Researcher: How does the starting design sit on its target, the ribosomal protein S18 acetylase RimI from an unclassified Nitrosospira?

Target: MQTDLQGSASSANNTLSLVLRQLKPGDNVARLSLGHSDYVPLKNFLKREARKFHEQNITKTWVVIDEEKPAIIVGYVSLICSQIELEQGNEHAVPDFQYIGYPCIKIARLAVDQSLQGQGIGAELISFSISLTRGLVMENVGCRFLVVDAKNASIGFYKKCGFTLLDTPENKSRKCPLMFIDLHKIS

Starting 63-residue minibinder: MTKKEKGKKLIKELAKEVRKIGPDKKKFQKLLDKYIKKAAEEGLEESFQKAFFKIKNLHKQLQ

Here is the predicted structure of the unmutated complex.
Amino acid sequence: MQTDLQGSASSANNTLSLVLRQLKPGDNVARLSLGHSDYVPLKNFLKREARKFHEQNITKTWVVIDEEKPAIIVGYVSLICSQIELEQGNEHAVPDFQYIGYPCIKIARLAVDQSLQGQGIGAELISFSISLTRGLVMENVGCRFLVVDAKNASIGFYKKCGFTLLDTPENKSRKCPLMFIDLHKIS
Amino acid sequence: MTKKEKGKKLIKELAKEVRKIGPDKKKFQKLLDKYIKKAAEEGLEESFQKAFFKIKNLHKQLQ
């Protein structure tokens, strides 16, 4: 995908044609290409389960579509209510009190088409997730964290987006370590 | 005013605020938080979501 270098600053880049919306029946996932076999489960979720889970209120999925090709999904984020356990007195424990499970929103899945990777779309989907959680969820129900179970290859990406890796030996040894943002402490 | 017209007005106001705050990423995120809430209060969630990448691109241009 090429950005037009004509004199209109940045307004000609391909992200201007992209829109975000909730998943709808009939959305076409066949064209989504994630580039690596390790990401096949992300495409399969969208293809096989995301609609059902969305309708059953298990996860909610927002999709990125090109307005010029509105039936074609080029990225998505799926969100779920969850909770995490943090030990009292943990050096990374953000609340100064213990709770049996701190309420959070989890980024259950995040994917961007290979042709659009490197253009910041993943970070923009995270920014959307932050705003949805802070502006809507936290205003109406208990919720402290935005969390993700990050593949090792993605830890650097999530750190740049403001996530902190939970610094325990148990977490660091997981295939997909937990990372979090304390939404109470964002300024 | 129609829902579509209200949505366009909301996004126009957001774009004006984005230009006013400039390139600051923390202020921009707080502005997004404010407007996603405002959109929901007015039943304009789809307008906000549809415009989301355009607003992000506008802010990026201020870098």

Modeller: All structures and binding effects here are computed, not measured. The binder's second helix follows a target helix, with binder Ile36 against Phe128 and Leu132, and binder Asp33 and Lys37 forming salt bridges to Arg134 and Glu139. On its third helix, Phe48 and Phe52 meet target Phe128, while Phe53 lies between the target's helix and strands.

Researcher: What does Phe53→Leu do to the binder?

Modeller: Predicted affinity falls. Leucine still touches target Leu18, Val19, Val64 and Glu124 but loses Leu20 and Ile121, suggesting that it underfills this hydrophobic patch. The starting design remains the incumbent, our best so far.

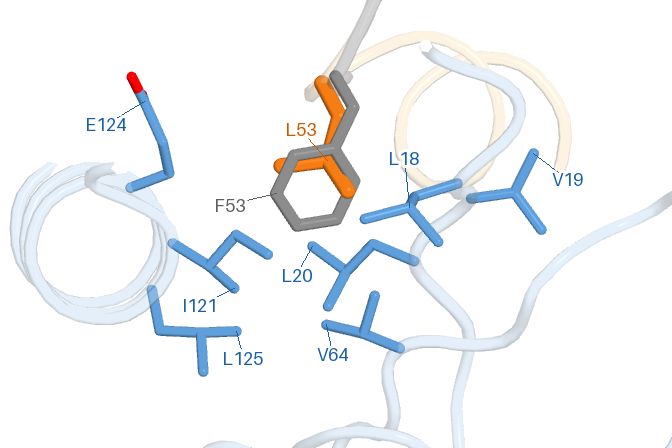
Phe53→Leu near target Leu18, Leu20, Val64 and Ile121, with the old side chain gray, the new one orange and target residues blue. Each close-up shows one of several predicted models, with close polar atoms joined by dashes; some don't hold up in repeat predictions, and the text doesn't count them.

Researcher: And Asp33→Phe + Lys50→Gln?

Modeller: Predicted binding is weaker. Phe33 lies against target Ile130, Ser131 and Arg134, without aspartate's hydrogen bond or salt bridge. Gln50 keeps a backbone bond to target Leu20 but gives up Val19 and the Glu67 salt bridge. Either lost charge pair could matter.

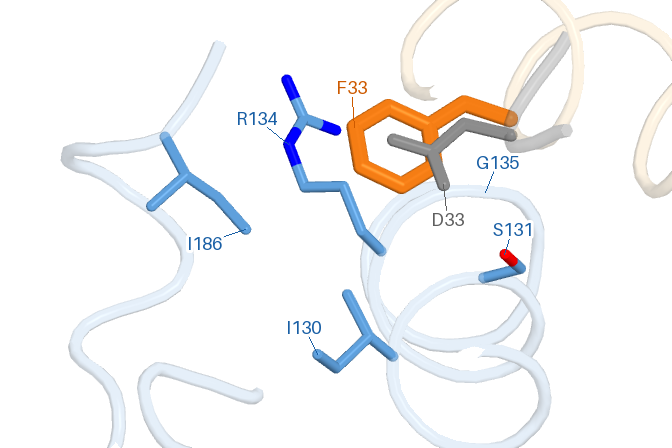
Asp33→Phe beside target Ile130, Ser131 and Arg134.

Researcher: What about Ala40→Val + Phe52→Trp?

Modeller: This variant is far inferior by the score. Val40 touches target Leu136, as alanine does. Trp52 reaches target Ser131 and hydrogen-bonds to the Glu124 backbone, but binder Ile36 loses Phe128 and Leu136. The added bulk, from either edit, may disturb neighbouring packing.

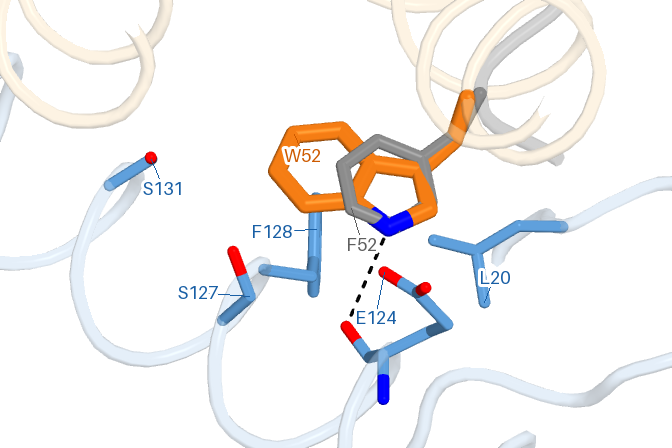
Phe52→Trp among target Leu20, Glu124, Phe128 and Ser131.

Researcher: How does Gln49→Glu + Phe53→Gln fare?

Modeller: Predicted affinity falls sharply, and the binder cannot be placed reliably, so its new contacts are unknown. A charge replaces the glutamine beside target Phe128, and an amide replaces the ring in the hydrophobic patch. Both plausibly suit those surfaces poorly.

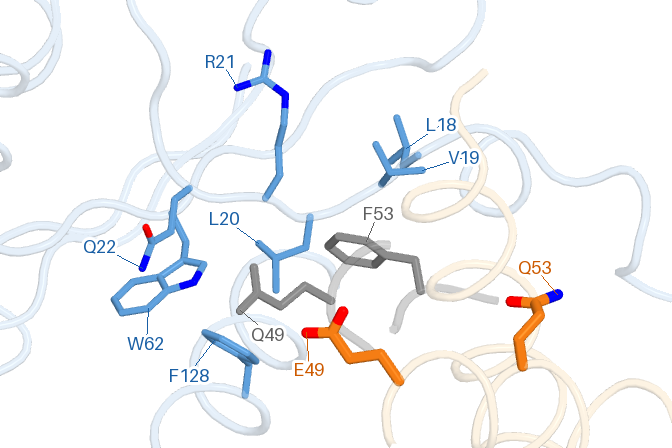
Gln49→Glu + Phe53→Gln laid onto the incumbent's pose, near target Leu18, Leu20, Trp62 and Phe128.

Researcher: What happens with Asp33→Tyr + Phe52→Met?

Modeller: Predicted binding is much weaker, again with no trustworthy placement. The edits remove both the charge facing target Arg134 and the ring against target Leu20 and Phe128; their effects cannot be separated.

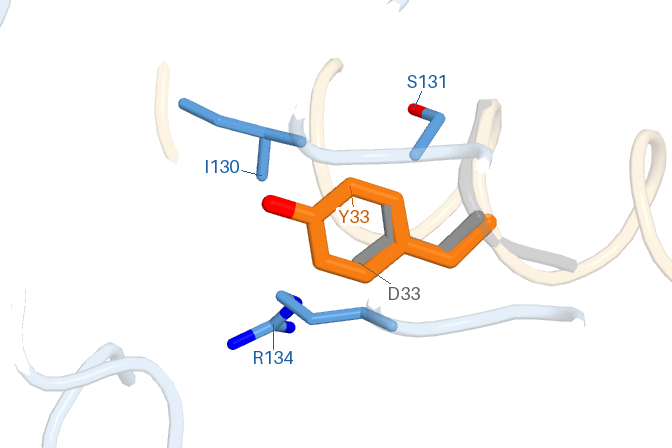
Asp33→Tyr laid onto the incumbent's pose, near target Ile130, Ser131 and Arg134.

Researcher: And Lys26→Ser + Gln61→Met?

Modeller: The pair is inferior by the score. Ser26 hydrogen-bonds to the backbone of target Ser187, which lysine only grazes, and position 61 has no stable contact either way. Binder Gln29 loses its hold on target Ser127 and Ile130, which may offset the new bond.

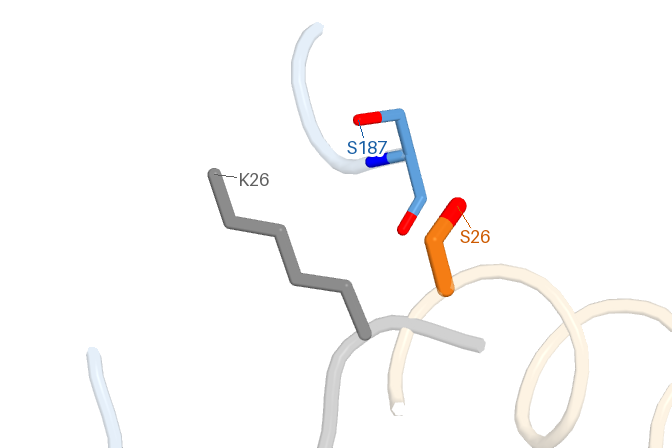
Lys26→Ser beside target Ser187.

Researcher: What does Phe48→Leu do?

Modeller: Predicted affinity falls. Phenylalanine rests against target Phe128, whereas leucine makes no lasting contact, and binder Gln49 loses Phe128 too. The ring probably supplies reach and aromatic packing that leucine lacks.

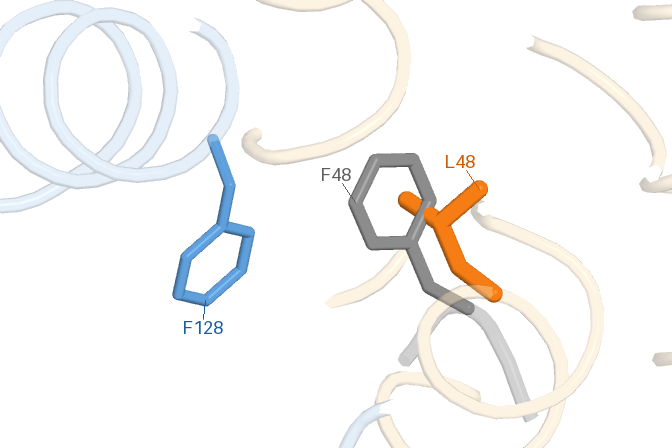
Phe48→Leu beside target Phe128.

Researcher: What about Lys56→Ala?

Modeller: Predicted affinity rises, making this variant the incumbent. Alanine still touches target Glu124 but drops lysine's hydrogen bond to Ser127, while binder Phe53 gains target Leu125. Binder Gln29 and Asp33 also lose bonds to target Ser131, so the contacts do not readily explain the gain. Perhaps confining a charged, flexible chain here costs more than it returns.

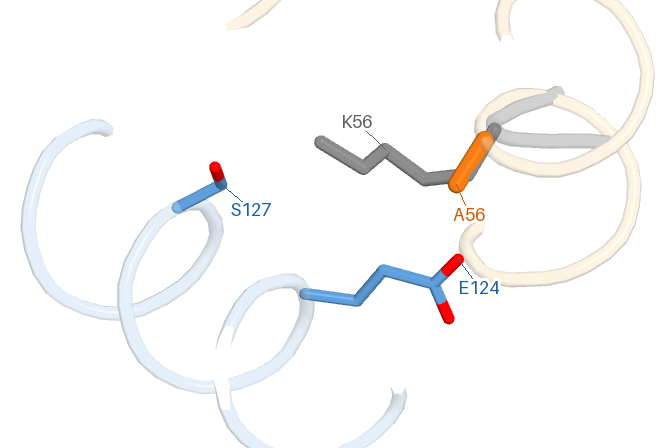
Lys56→Ala beside target Glu124 and Ser127.

Researcher: And Lys60→Arg?

Modeller: Predicted binding is about the same. A hydrogen bond to the backbone of target Gln119 gives way to a salt bridge with Glu124, apparently an even trade. The incumbent keeps lysine.

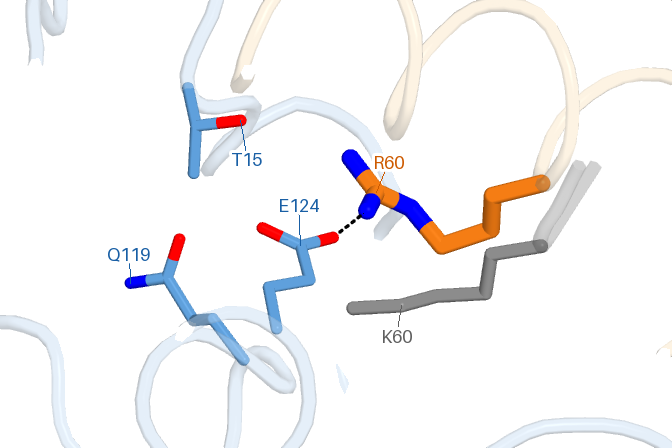
Lys60→Arg near target Gln119 and Glu124.

Researcher: How does Asp33→His fare?

Modeller: It is far inferior by the score. Histidine touches target Arg134 and bonds to its backbone, but the salt bridge disappears. Binder Phe48 also loses target Phe128, and binder Phe53 loses Val19. This single edit suggests that a negative charge opposite the arginine matters.

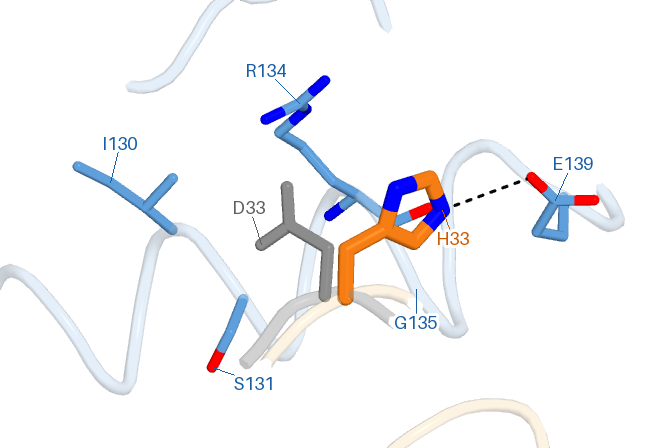
Asp33→His near target Ser131, Arg134 and Gly135.

Researcher: What about Lys30→Leu?

Modeller: Predicted affinity is essentially unchanged. Lysine leans on target Ser187, while leucine merely brushes Arg134. This edge position seems to contribute little, and the edit is not kept.

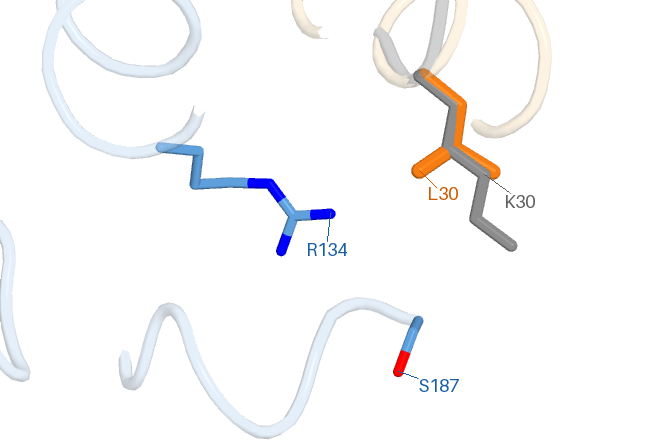
Lys30→Leu near target Arg134 and Ser187.

Researcher: And Ala56→Met + Asn57→Lys?

Modeller: Predicted binding is stronger, and both edits enter the incumbent. Met56 touches target Glu124, like alanine, and Lys57 has no persistent contact where asparagine skims Glu124. Binder Gln29 and Asp33 regain hydrogen bonds to target Ser131. The helices may settle more favorably, but neither edit alone can be credited.

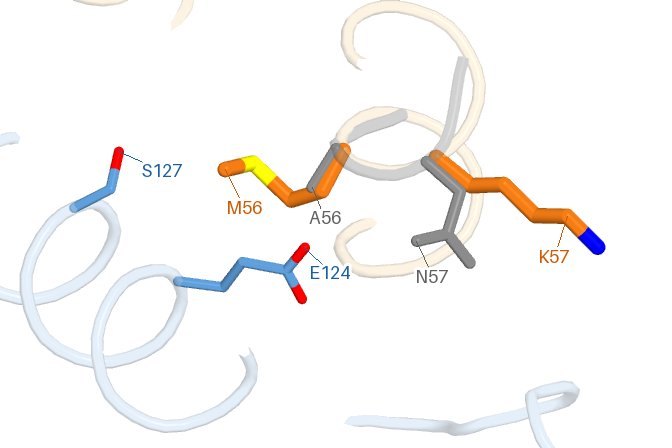
Ala56→Met + Asn57→Lys near target Glu124 and Ser127.

Researcher: What happens with Asp33→Gln + Lys50→Tyr?

Modeller: Predicted affinity falls steeply. Gln33 hydrogen-bonds to target Arg134 but forfeits the salt bridge and the Ser131 bonds. Tyr50 keeps target Val19 and adds bonds to Glu67 and the Leu20 backbone, while binder Lys37 loses contact with target Gly135 and Glu139. The result fits a need for aspartate, though tyrosine may contribute.

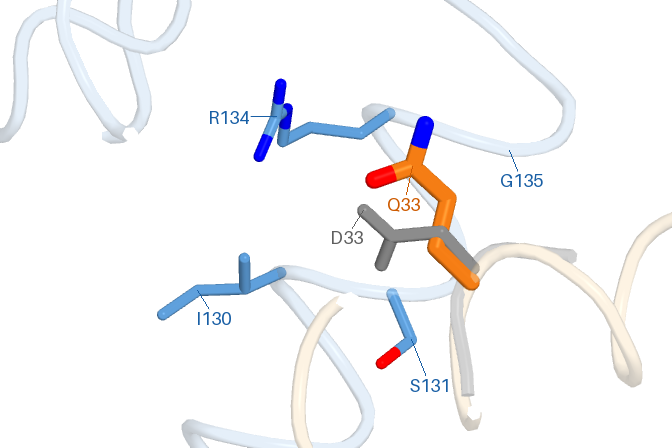
Asp33→Gln near target Ser131, Arg134 and Gly135.

Researcher: What does Leu32→Met + Phe48→Met do?

Modeller: The variant is greatly inferior by the score. Position 32 stays at the fringe of target Ser131. Met48 loses target Phe128, as does binder Ile36, and binder Phe52 shifts from target Leu20 and Glu124 toward Ser127 and Ser131. This echoes the cost of leucine at 48, although Met32 may share responsibility.

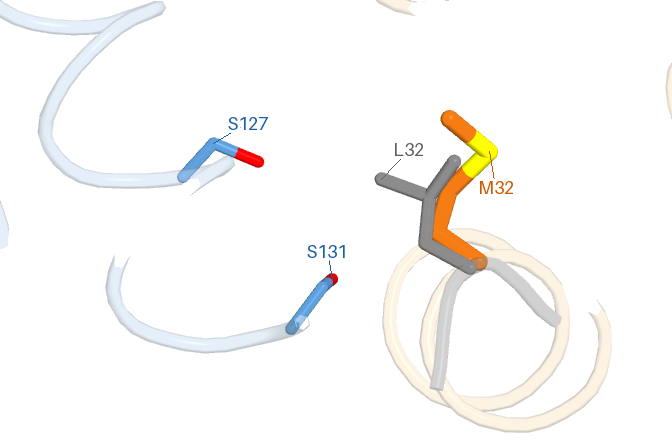
Leu32→Met near target Ser127 and Ser131.

Researcher: And Phe53→Tyr + Met56→Arg?

Modeller: Predicted binding is far weaker, so the incumbent stands. Tyr53 loses target Val19 and Ile121, perhaps because its hydroxyl fits the hydrophobic patch poorly. Arg56 adds a salt bridge to target Glu124 and a hydrogen bond to Ser127, but may bring back lysine's apparent cost. Either edit could be responsible.

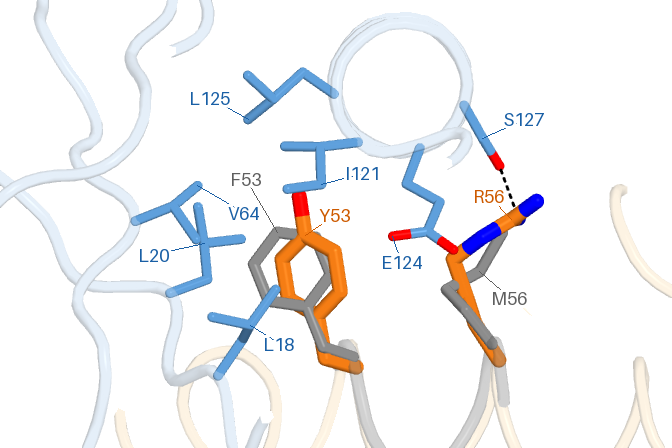
Phe53→Tyr + Met56→Arg among target Leu18, Leu20, Ile121, Glu124 and Ser127.

Researcher: Which design is best overall?

Modeller: The one carrying Lys56→Met + Asn57→Lys, reached through alanine at 56. It is far superior to the start by the score, and its interface is predicted with confidence.

Its sequence: MTKKEKGKKLIKELAKEVRKIGPDKKKFQKLLDKYIKKAAEEGLEESFQKAFFKIMKLHKQLQ

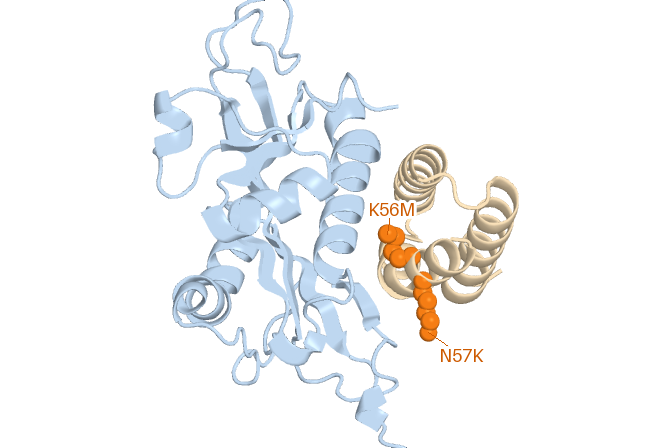
The final complex, with the target pale blue, the binder pale orange and side chains that differ from the start as orange spheres.

Researcher: What does this target want from a binder?

Modeller: The predictions favor an aromatic core flanked by matched polar groups. They support binder Phe48 against target Phe128, and Phe53 against target Leu18, Val19, Leu20, Val64 and Ile121. Binder Phe52 also looks worth keeping, though it changes only in paired edits. Every variant replacing one of these rings is inferior by the score.

On the second helix, they favor binder Asp33 facing target Arg134 and Ser131, over neutral or aromatic replacements. Binder Gln29, Ile36 and Lys37 contribute hydrogen bonds, hydrophobic packing and a salt bridge respectively, but are never varied. Position 56 appears to prefer an uncharged, nonpolar side chain, while 30 and 60 tolerate the swaps tried. The main thing to avoid is trading the rings or the aspartate for extra polar contacts, which do not by themselves ensure stronger predicted binding.